User: What chemical problem does this site on the VRR-NUC domain-containing protein from Holdemania massiliensis pose for a helical minibinder of 89 residues?

Target sequence: MSLRNSKSYKTLEAELEKRLVDKVTNLGGLAWKFTSQGTVGVPDRIILFCGKIFFVEMKAPGKDLREIQQWRKHQLEREGFTVLRLRTKEEVDEFVDHLVHAEIQSQRESERRIAEIFGTKREGDQNAI

Starting binder sequence: SEEEREAQERAHEITEAALSGLMDDFFAIIEDNPDDSRREILARAIATIKAKFARYKANPPPDASPREKELVDQQFEILIDAFEIHKNQ

Predicted complex (target, then binder):
């Protein structure tokens, strides 16, 4: 059920977008805003982290992609790109947690390989975050 | 530090501006060749990003700090690497 909430959907979207950008940037990832010269319905942002690309459309809770945005999403998905619709703080946080998990696993794999080659115990858990 | 934050903000602006028109290019290619455009899209993106990176390196802003230049290099390389990975599957 769509709600006629007391806070504008534009304000809610901006808050979610800032949360996403801040968290991705704090991880060392990149969150860039697109500027289009004439293409309607393009995703709001591209997220880059650990060699992965995510196109992201921010929406307020209770809002969905417009028809043209859905069409653009499908066009990109047919080309093999990942396009996300993020509508809640929980969805933003879950996405960011997924990125963190992938980074942590990559670090541990590197540390494990060094230990195998050189026969040295792992020394660094101080920078796991 | 404030110096690090300023360098990060400037680098972000430079690389974000380099993405100008990229989505226009993507959808123009898709429209011209809707059946098989993935490889062409990725090849075009990589070539465009590399050309903009080369122009930045040839003529960086005269007041750019060494840290700003390092961050711009890193951000362009992240972009290029991500698209190369996706181009290769």
């Amino acid at each position: 059920m769509s709600l006629r909430n007391s806070k504008s959907y534009k304000t809610l979207e901006a808050e979610l977008e800032k949360r996403l950008v801040d968290k991705v940037t704090n991880l060392g990832g990149l969150a860039w805003k697109f500027t289009s010269q004439g293409t309607v319905g393009v995703p709001d942002r591209i997220i880059l982290f650990c060699g992965k690309i995510f196109f992201v459309e921010m929406k307020a809770p209770g809002k969905d992609l417009r028809e043209i945005q859905q069409w653009r999403k499908h066009q990109l998905e047919r080309e093999g790109f990942t396009v996300l619709r993020l509508r809640t703080k929980e969805e933003v946080d879950e996405f960011v947690d997924h990125l963190v998990h992938a980074e942590i696993q990559s670090q541990r794999e590197s540390e494990r390989r060094i230990a195998e080659i050189f026969g040295t115990k792992r020394e660094g858990d101080q920078n796991a975050i | 530090s404030e110096e690090e934050r300023e360098a990060q903000e400037r680098a972000h602006e430079i690389t974000e501006a380099a993405l100008s028109g990229l989505m226009d290019d993507f959808f123009a290619i898709i429209e011209d060749n809707p059946d098989d455009s993935r490889r062409e899209i990725l090849a075009r993106a990589i070539a465009t990003i590399k050309a903009k990176f080369a122009r930045y390196k040839a003529n960086p802003p005269p007041d750019a700090s060494p840290r700003e230049k390092e961050l711009v290099d890193q951000q362009f390389e992240i972009l290029i690497d991500a698209f190369e990975i996706h181009k290769n599957q």

Reply: The binder has to cover greasy surface while satisfying the polar groups around it. The target's strands present W32, I46, L48, I53 and F55, with F34 and F81 on adjoining loops. Nearby lie a polar loop, T35 to T39, and a helix carrying R72, Q75, L76 and E79. All structures and binding outcomes here are computational predictions, and none has been measured.

User: What does E31D do in the binder's second helix?

Reply: It is predicted to improve binding greatly, and it enters the working design. E31 has no stable partner, whereas D31 forms a salt bridge with target R72 and a hydrogen bond to target Q75. The charge is unchanged, so the shorter side chain probably positions its carboxylate better. Binder D24 also gains a hydrogen bond to the target's G38 backbone.

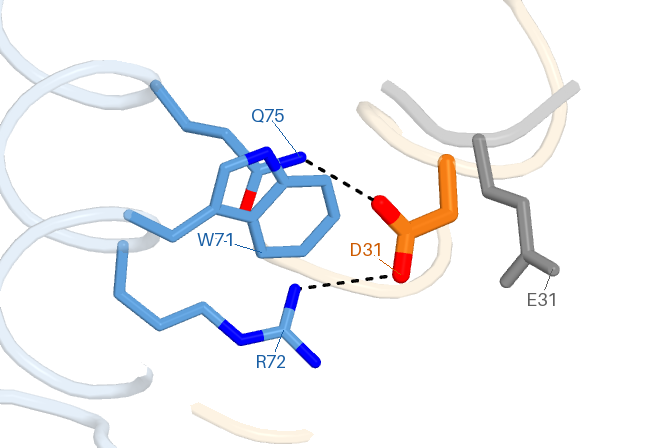
Binder edit E31D beside target W71, R72 and Q75, with the old side chain gray, the new one orange and target residues blue. Only one of the repeated predictions is pictured each time, with dashes for its possible hydrogen bonds; the text counts only contacts that most of the models share.

User: What about D31W/F83L, in the second and fourth helices?

Reply: Predicted binding hardly moves, so the working design stays. W31 trades aspartate's polar bonds for packing against target T39, V42, R72, Q75 and L76. L83 keeps target I53 and adds F81. New packing may offset the lost bonds, though the pair hides each edit's share.

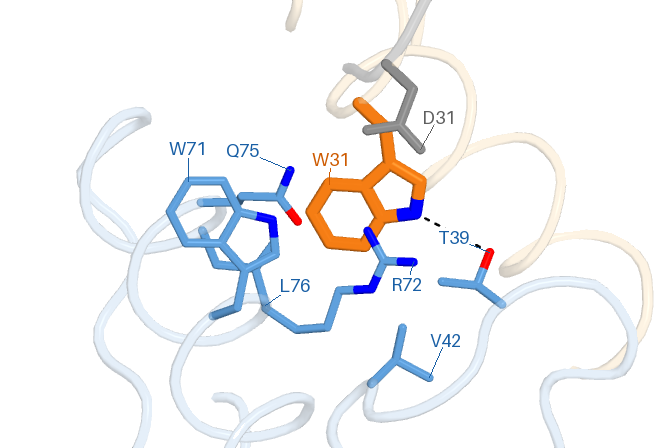
Binder edit D31W with target T39, V42, W71, R72, Q75 and L76.

User: And E16D/Q75K, in the binder's first and fourth helices?

Reply: This step is predicted to impair binding severely and is dropped. E16 lies against target W32 and K33 and hydrogen-bonds to the K33 backbone, while the shorter D16 only grazes them. Binder K75 keeps target W32 but loses L30. Reduced reach or the new positive charge could be responsible.

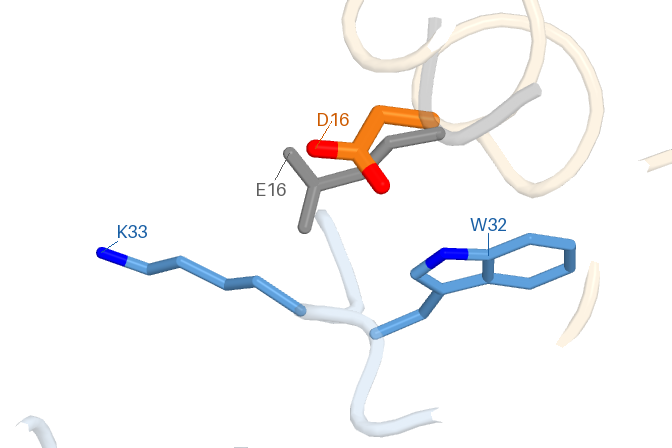
Binder edit E16D near target W32 and K33.

User: How does D24N/F26W fare in the second helix?

Reply: A large loss of binding is predicted, so neither edit stays. D24 hydrogen-bonds to target S36 and T39 and to the backbone from Q37 to T39. N24 keeps only the bonds to the Q37 backbone and T39, plausibly because a neutral amide suits a cluster of donors less well than a carboxylate. W26 retains target L76 and F81 but loses F55, which may also matter.

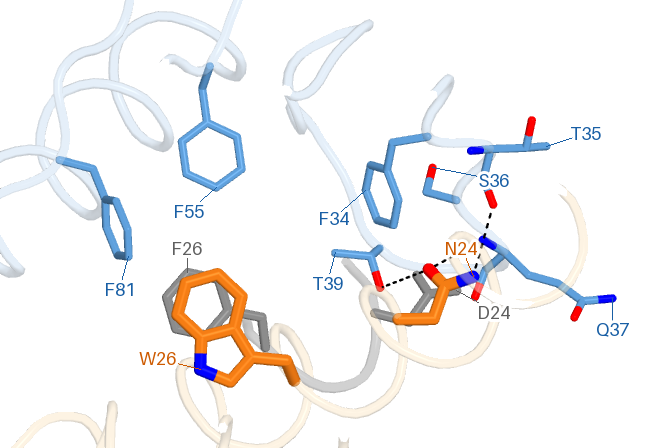
Binder edits D24N/F26W with target F34, T35, S36, Q37, T39, F55 and F81.

User: What happens with R38I in the third helix?

Reply: It is predicted to impair binding, and arginine stays. R38 rests against target E79 and hydrogen-bonds to its backbone. I38 touches E79 and F81, but its side chain cannot donate that bond. This suggests that a long donor serves the end of the target helix better than extra hydrocarbon.

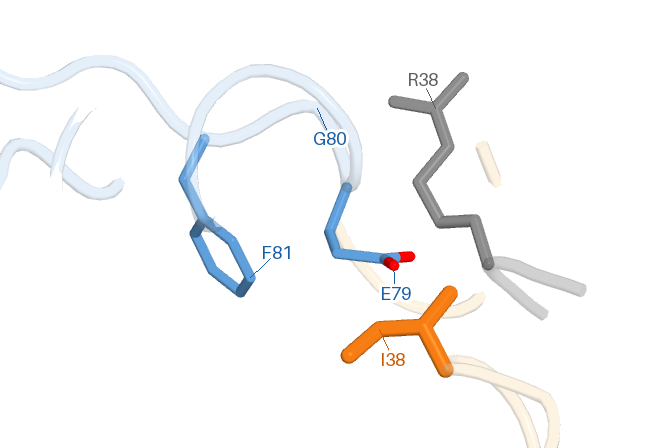
Binder edit R38I beside target E79, G80 and F81.

User: What comes of D24L/I78M, in the second and fourth helices?

Reply: Weaker binding is predicted, and the pair is discarded. L24 merely leans on target T39, with none of aspartate's hydrogen bonds to the loop. M78 contacts target L30 just as isoleucine does. Position 24 is therefore the likelier cause, although it is not isolated.

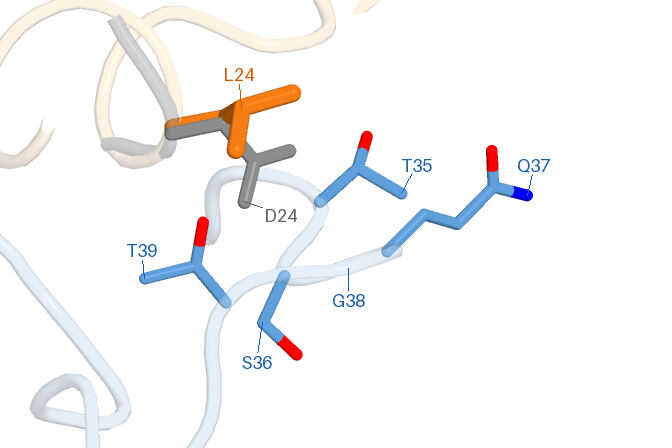
Binder edit D24L at target T35, S36, Q37, G38 and T39.

User: And E16R/L79M, in the first and fourth helices?

Reply: The pair leaves predicted binding about level and is not adopted. R16 loses glutamate's packing and backbone bond, only brushing target K33. M79 adds target F34 to leucine's contacts with W32 and L48. Either that compensates, or the E16 contacts are not essential.

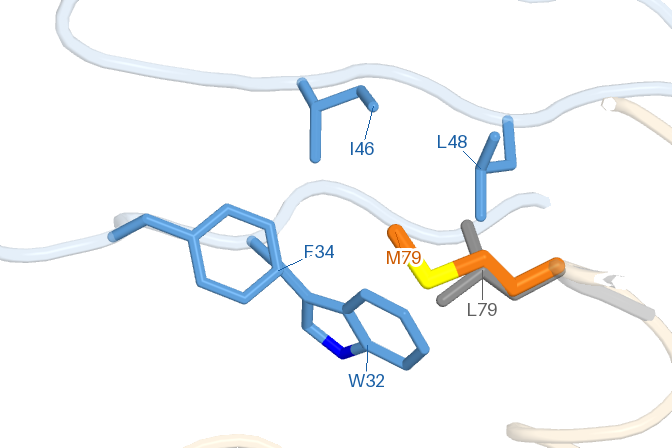
Binder edit L79M among target W32, F34, I46 and L48.

User: What does L79F do alone?

Reply: No clear change in binding is predicted, so leucine remains. F79 keeps target W32 and L48 and also reaches F34 and I46. Elsewhere, binder D24 loses its bond to the target's G38 backbone and binder F26 leaves target F55. The larger ring seems to fit, but at some cost to other contacts.

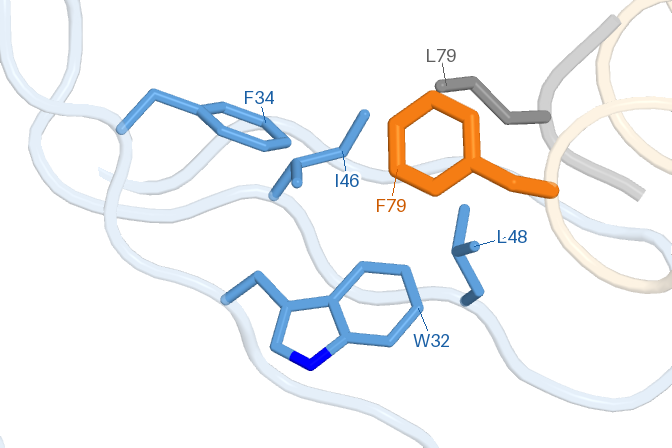
Binder edit L79F among target W32, F34, I46 and L48.

User: What about T15A/L19F in the first helix?

Reply: Predicted binding is much the same, and the working design stands. A15 nearly loses threonine's contact with target W32. F19 keeps W32 but gives up leucine's contact with F34. The binder's cover over W32 appears to tolerate some reshaping.

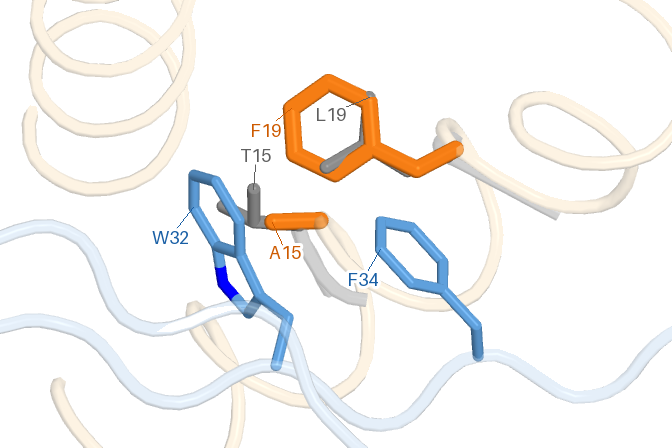
Binder edits T15A/L19F near target W32 and F34.

User: How does Q75N/F83W fare in the binder's fourth helix?

Reply: It is predicted to improve binding, and both edits join D31 in the working design. F83 contacts only target I53, while W83 spans I46, I53, F55 and F81. N75 keeps target W32 and loses L30. Binder G21 also gains a backbone-to-backbone hydrogen bond with target T35. The broad indole covering a hydrophobic patch is an appealing explanation, but neither edit appears alone.

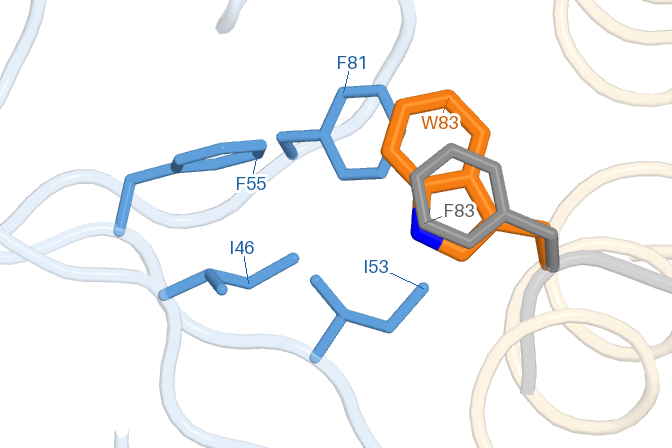
Binder edit F83W with target I46, I53, F55 and F81.

User: And R38N/A82L, in the third and fourth helices?

Reply: This combination is predicted to impair binding and is set aside. In the working design, R38 now bonds to the backbone of target R78 and E79. N38 keeps the R78 bond but loses E79 altogether. L82 adds target L48 to alanine's contacts with G51 and I53. Losing the E79 bond echoes R38I, though the bulkier leucine could contribute.

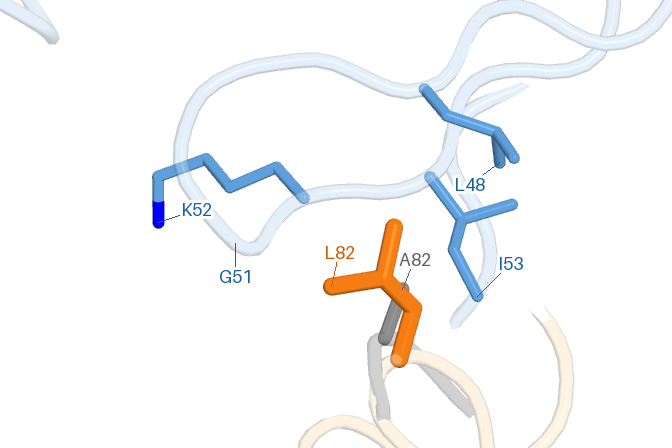
Binder edit A82L beside target L48, G51, K52 and I53.

User: What does D24E/F27E do in the second helix?

Reply: It is predicted to impair binding sharply, so it is not kept. E24 holds only target T39, suggesting that the right charge on a longer arm fits the loop poorly. E27 makes a salt bridge with target R72 but abandons phenylalanine's packing on V42, P43, Q75 and L76. A carboxylate is probably a poor substitute in that largely greasy recess, and both edits may hurt.

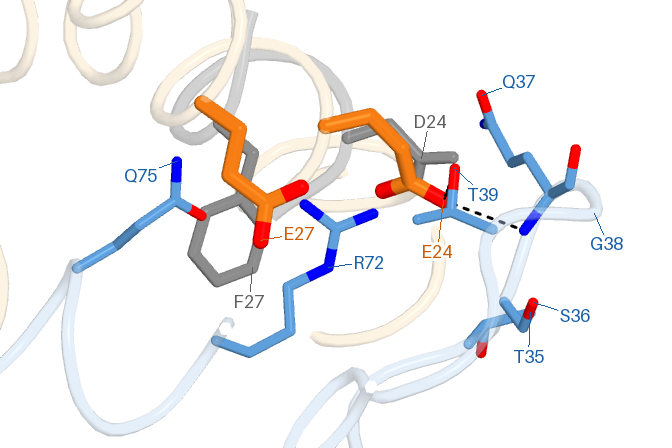
Binder edits D24E/F27E with target T35, S36, Q37, G38, T39, R72 and Q75.

User: What about L22M, early in the second helix?

Reply: It has little predicted effect on binding, and leucine stays. Both side chains rest on target F34, so either hydrophobic shape seems adequate.

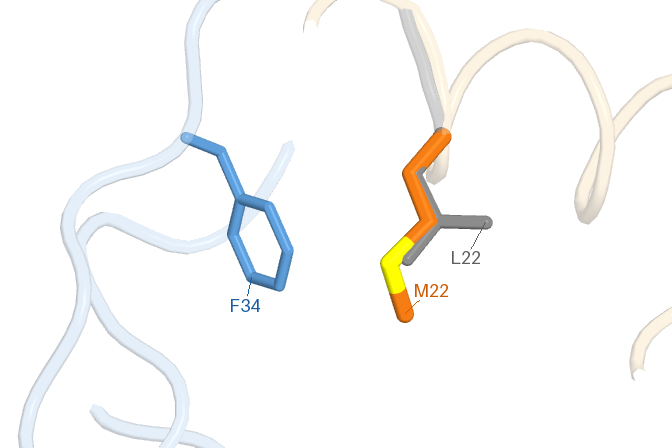
Binder edit L22M beside target F34.

User: And A54E in the third helix?

Reply: Predicted binding is essentially unchanged, and the edit is left out. Neither alanine nor glutamate makes a lasting contact with the target, so the added charge apparently has no partner.

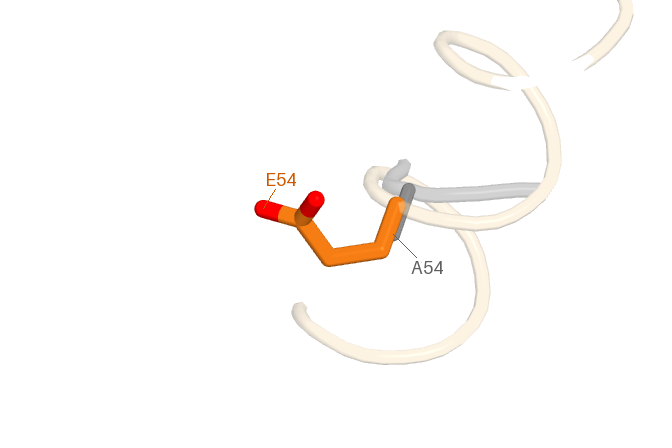
Binder edit A54E, with no target residue close enough to be drawn.

User: How does G21Y/I85N fare, in the binder's first loop and fourth helix?

Reply: The step is predicted to impair binding and is not carried forward. G21 pairs its backbone with that of target T35, while Y21 has no stable contact. Glycine may permit a close approach or a backbone shape that tyrosine resists. N85 hydrogen-bonds to the backbone of target G51, which isoleucine only skims, but the pair still loses ground.

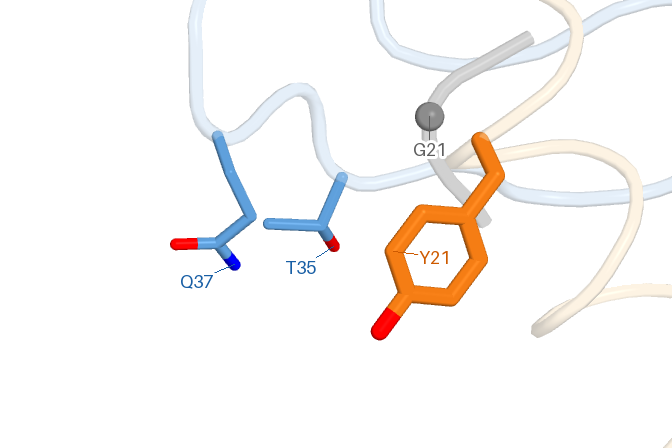
Binder edit G21Y near target T35 and Q37.

User: What does S20H do in that same loop?

Reply: Binding is predicted to hold steady, so serine remains. S20 hydrogen-bonds to target Q37. H20 bonds to T35 instead and lies along T35, S36 and Q37, which looks like an even exchange.

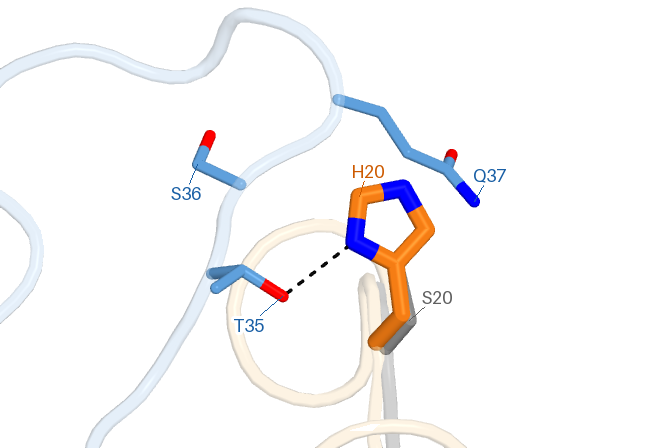
Binder edit S20H with target T35, S36 and Q37.

User: And E16Y/I85V, in the first and fourth helices?

Reply: Together they are predicted to impair binding, and the working design is retained. Y16 keeps the bond to the target's K33 backbone and gains contacts with F34 and T35. It loses the W32 packing and the salt bridge that E16 now makes with target R45. V85, like isoleucine, scarcely reaches target G51. Binder G21 and D24 each lose a bond to the target loop's backbone, so tyrosine may be disturbing the fit there.

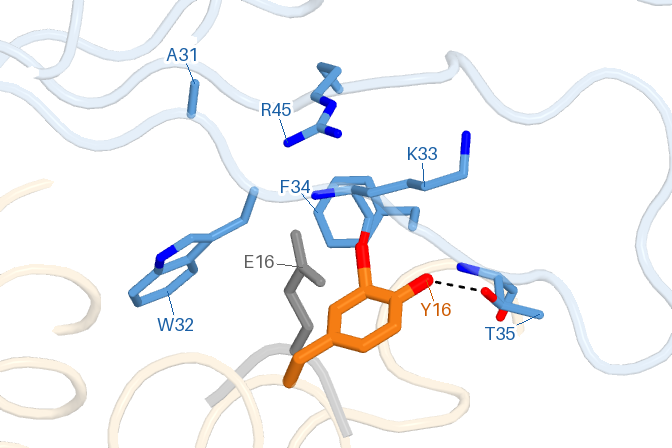
Binder edit E16Y with target A31, W32, K33, F34, T35 and R45.

User: Which design comes out best overall?

Reply: The one carrying E31D/Q75N/F83W. It is predicted to bind far better than the start, and its interface is modelled with confidence.

Final binder sequence: SEEEREAQERAHEITEAALSGLMDDFFAIIDDNPDDSRREILARAIATIKAKFARYKANPPPDASPREKELVDQNFEILIDAWEIHKNQ

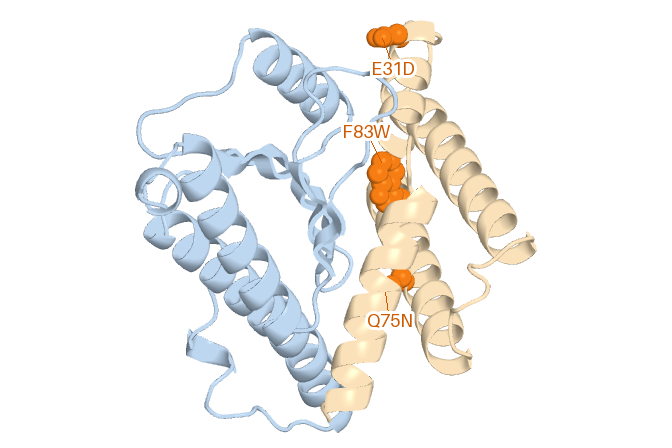
The whole final complex, with the target pale blue, the binder pale orange and side chains that differ from the start as orange spheres.

User: So what does this target want from a binder?

Reply: The predictions favor a hydrophobic center edged by well-placed polar groups. Binder M23, F26 and F27 cover target F34, V42, F55, L76 and F81, while binder L19 and L79 lie on target W32. Tryptophan at binder 83 spreads across the patch around target I53, with its predicted benefit seen only alongside N75.

Among the binder's polar positions, aspartate at 31, facing target R72 and Q75, gives the clearest predicted gain. Arginine at 38 suits the backbone around target E79. Aspartate at 24 and glycine at 21 appear to suit the target's T35 to T39 loop, and glutamate is a reasonable choice at 16, though that evidence comes from paired edits.

The predictions argue against replacing D24, putting charge at 27, shortening R38, adding bulk at 21 or combining D16 with K75. Binder positions 20, 22, 54 and 79 tolerate the alternatives tried, and extra contacts alone do not ensure stronger predicted binding.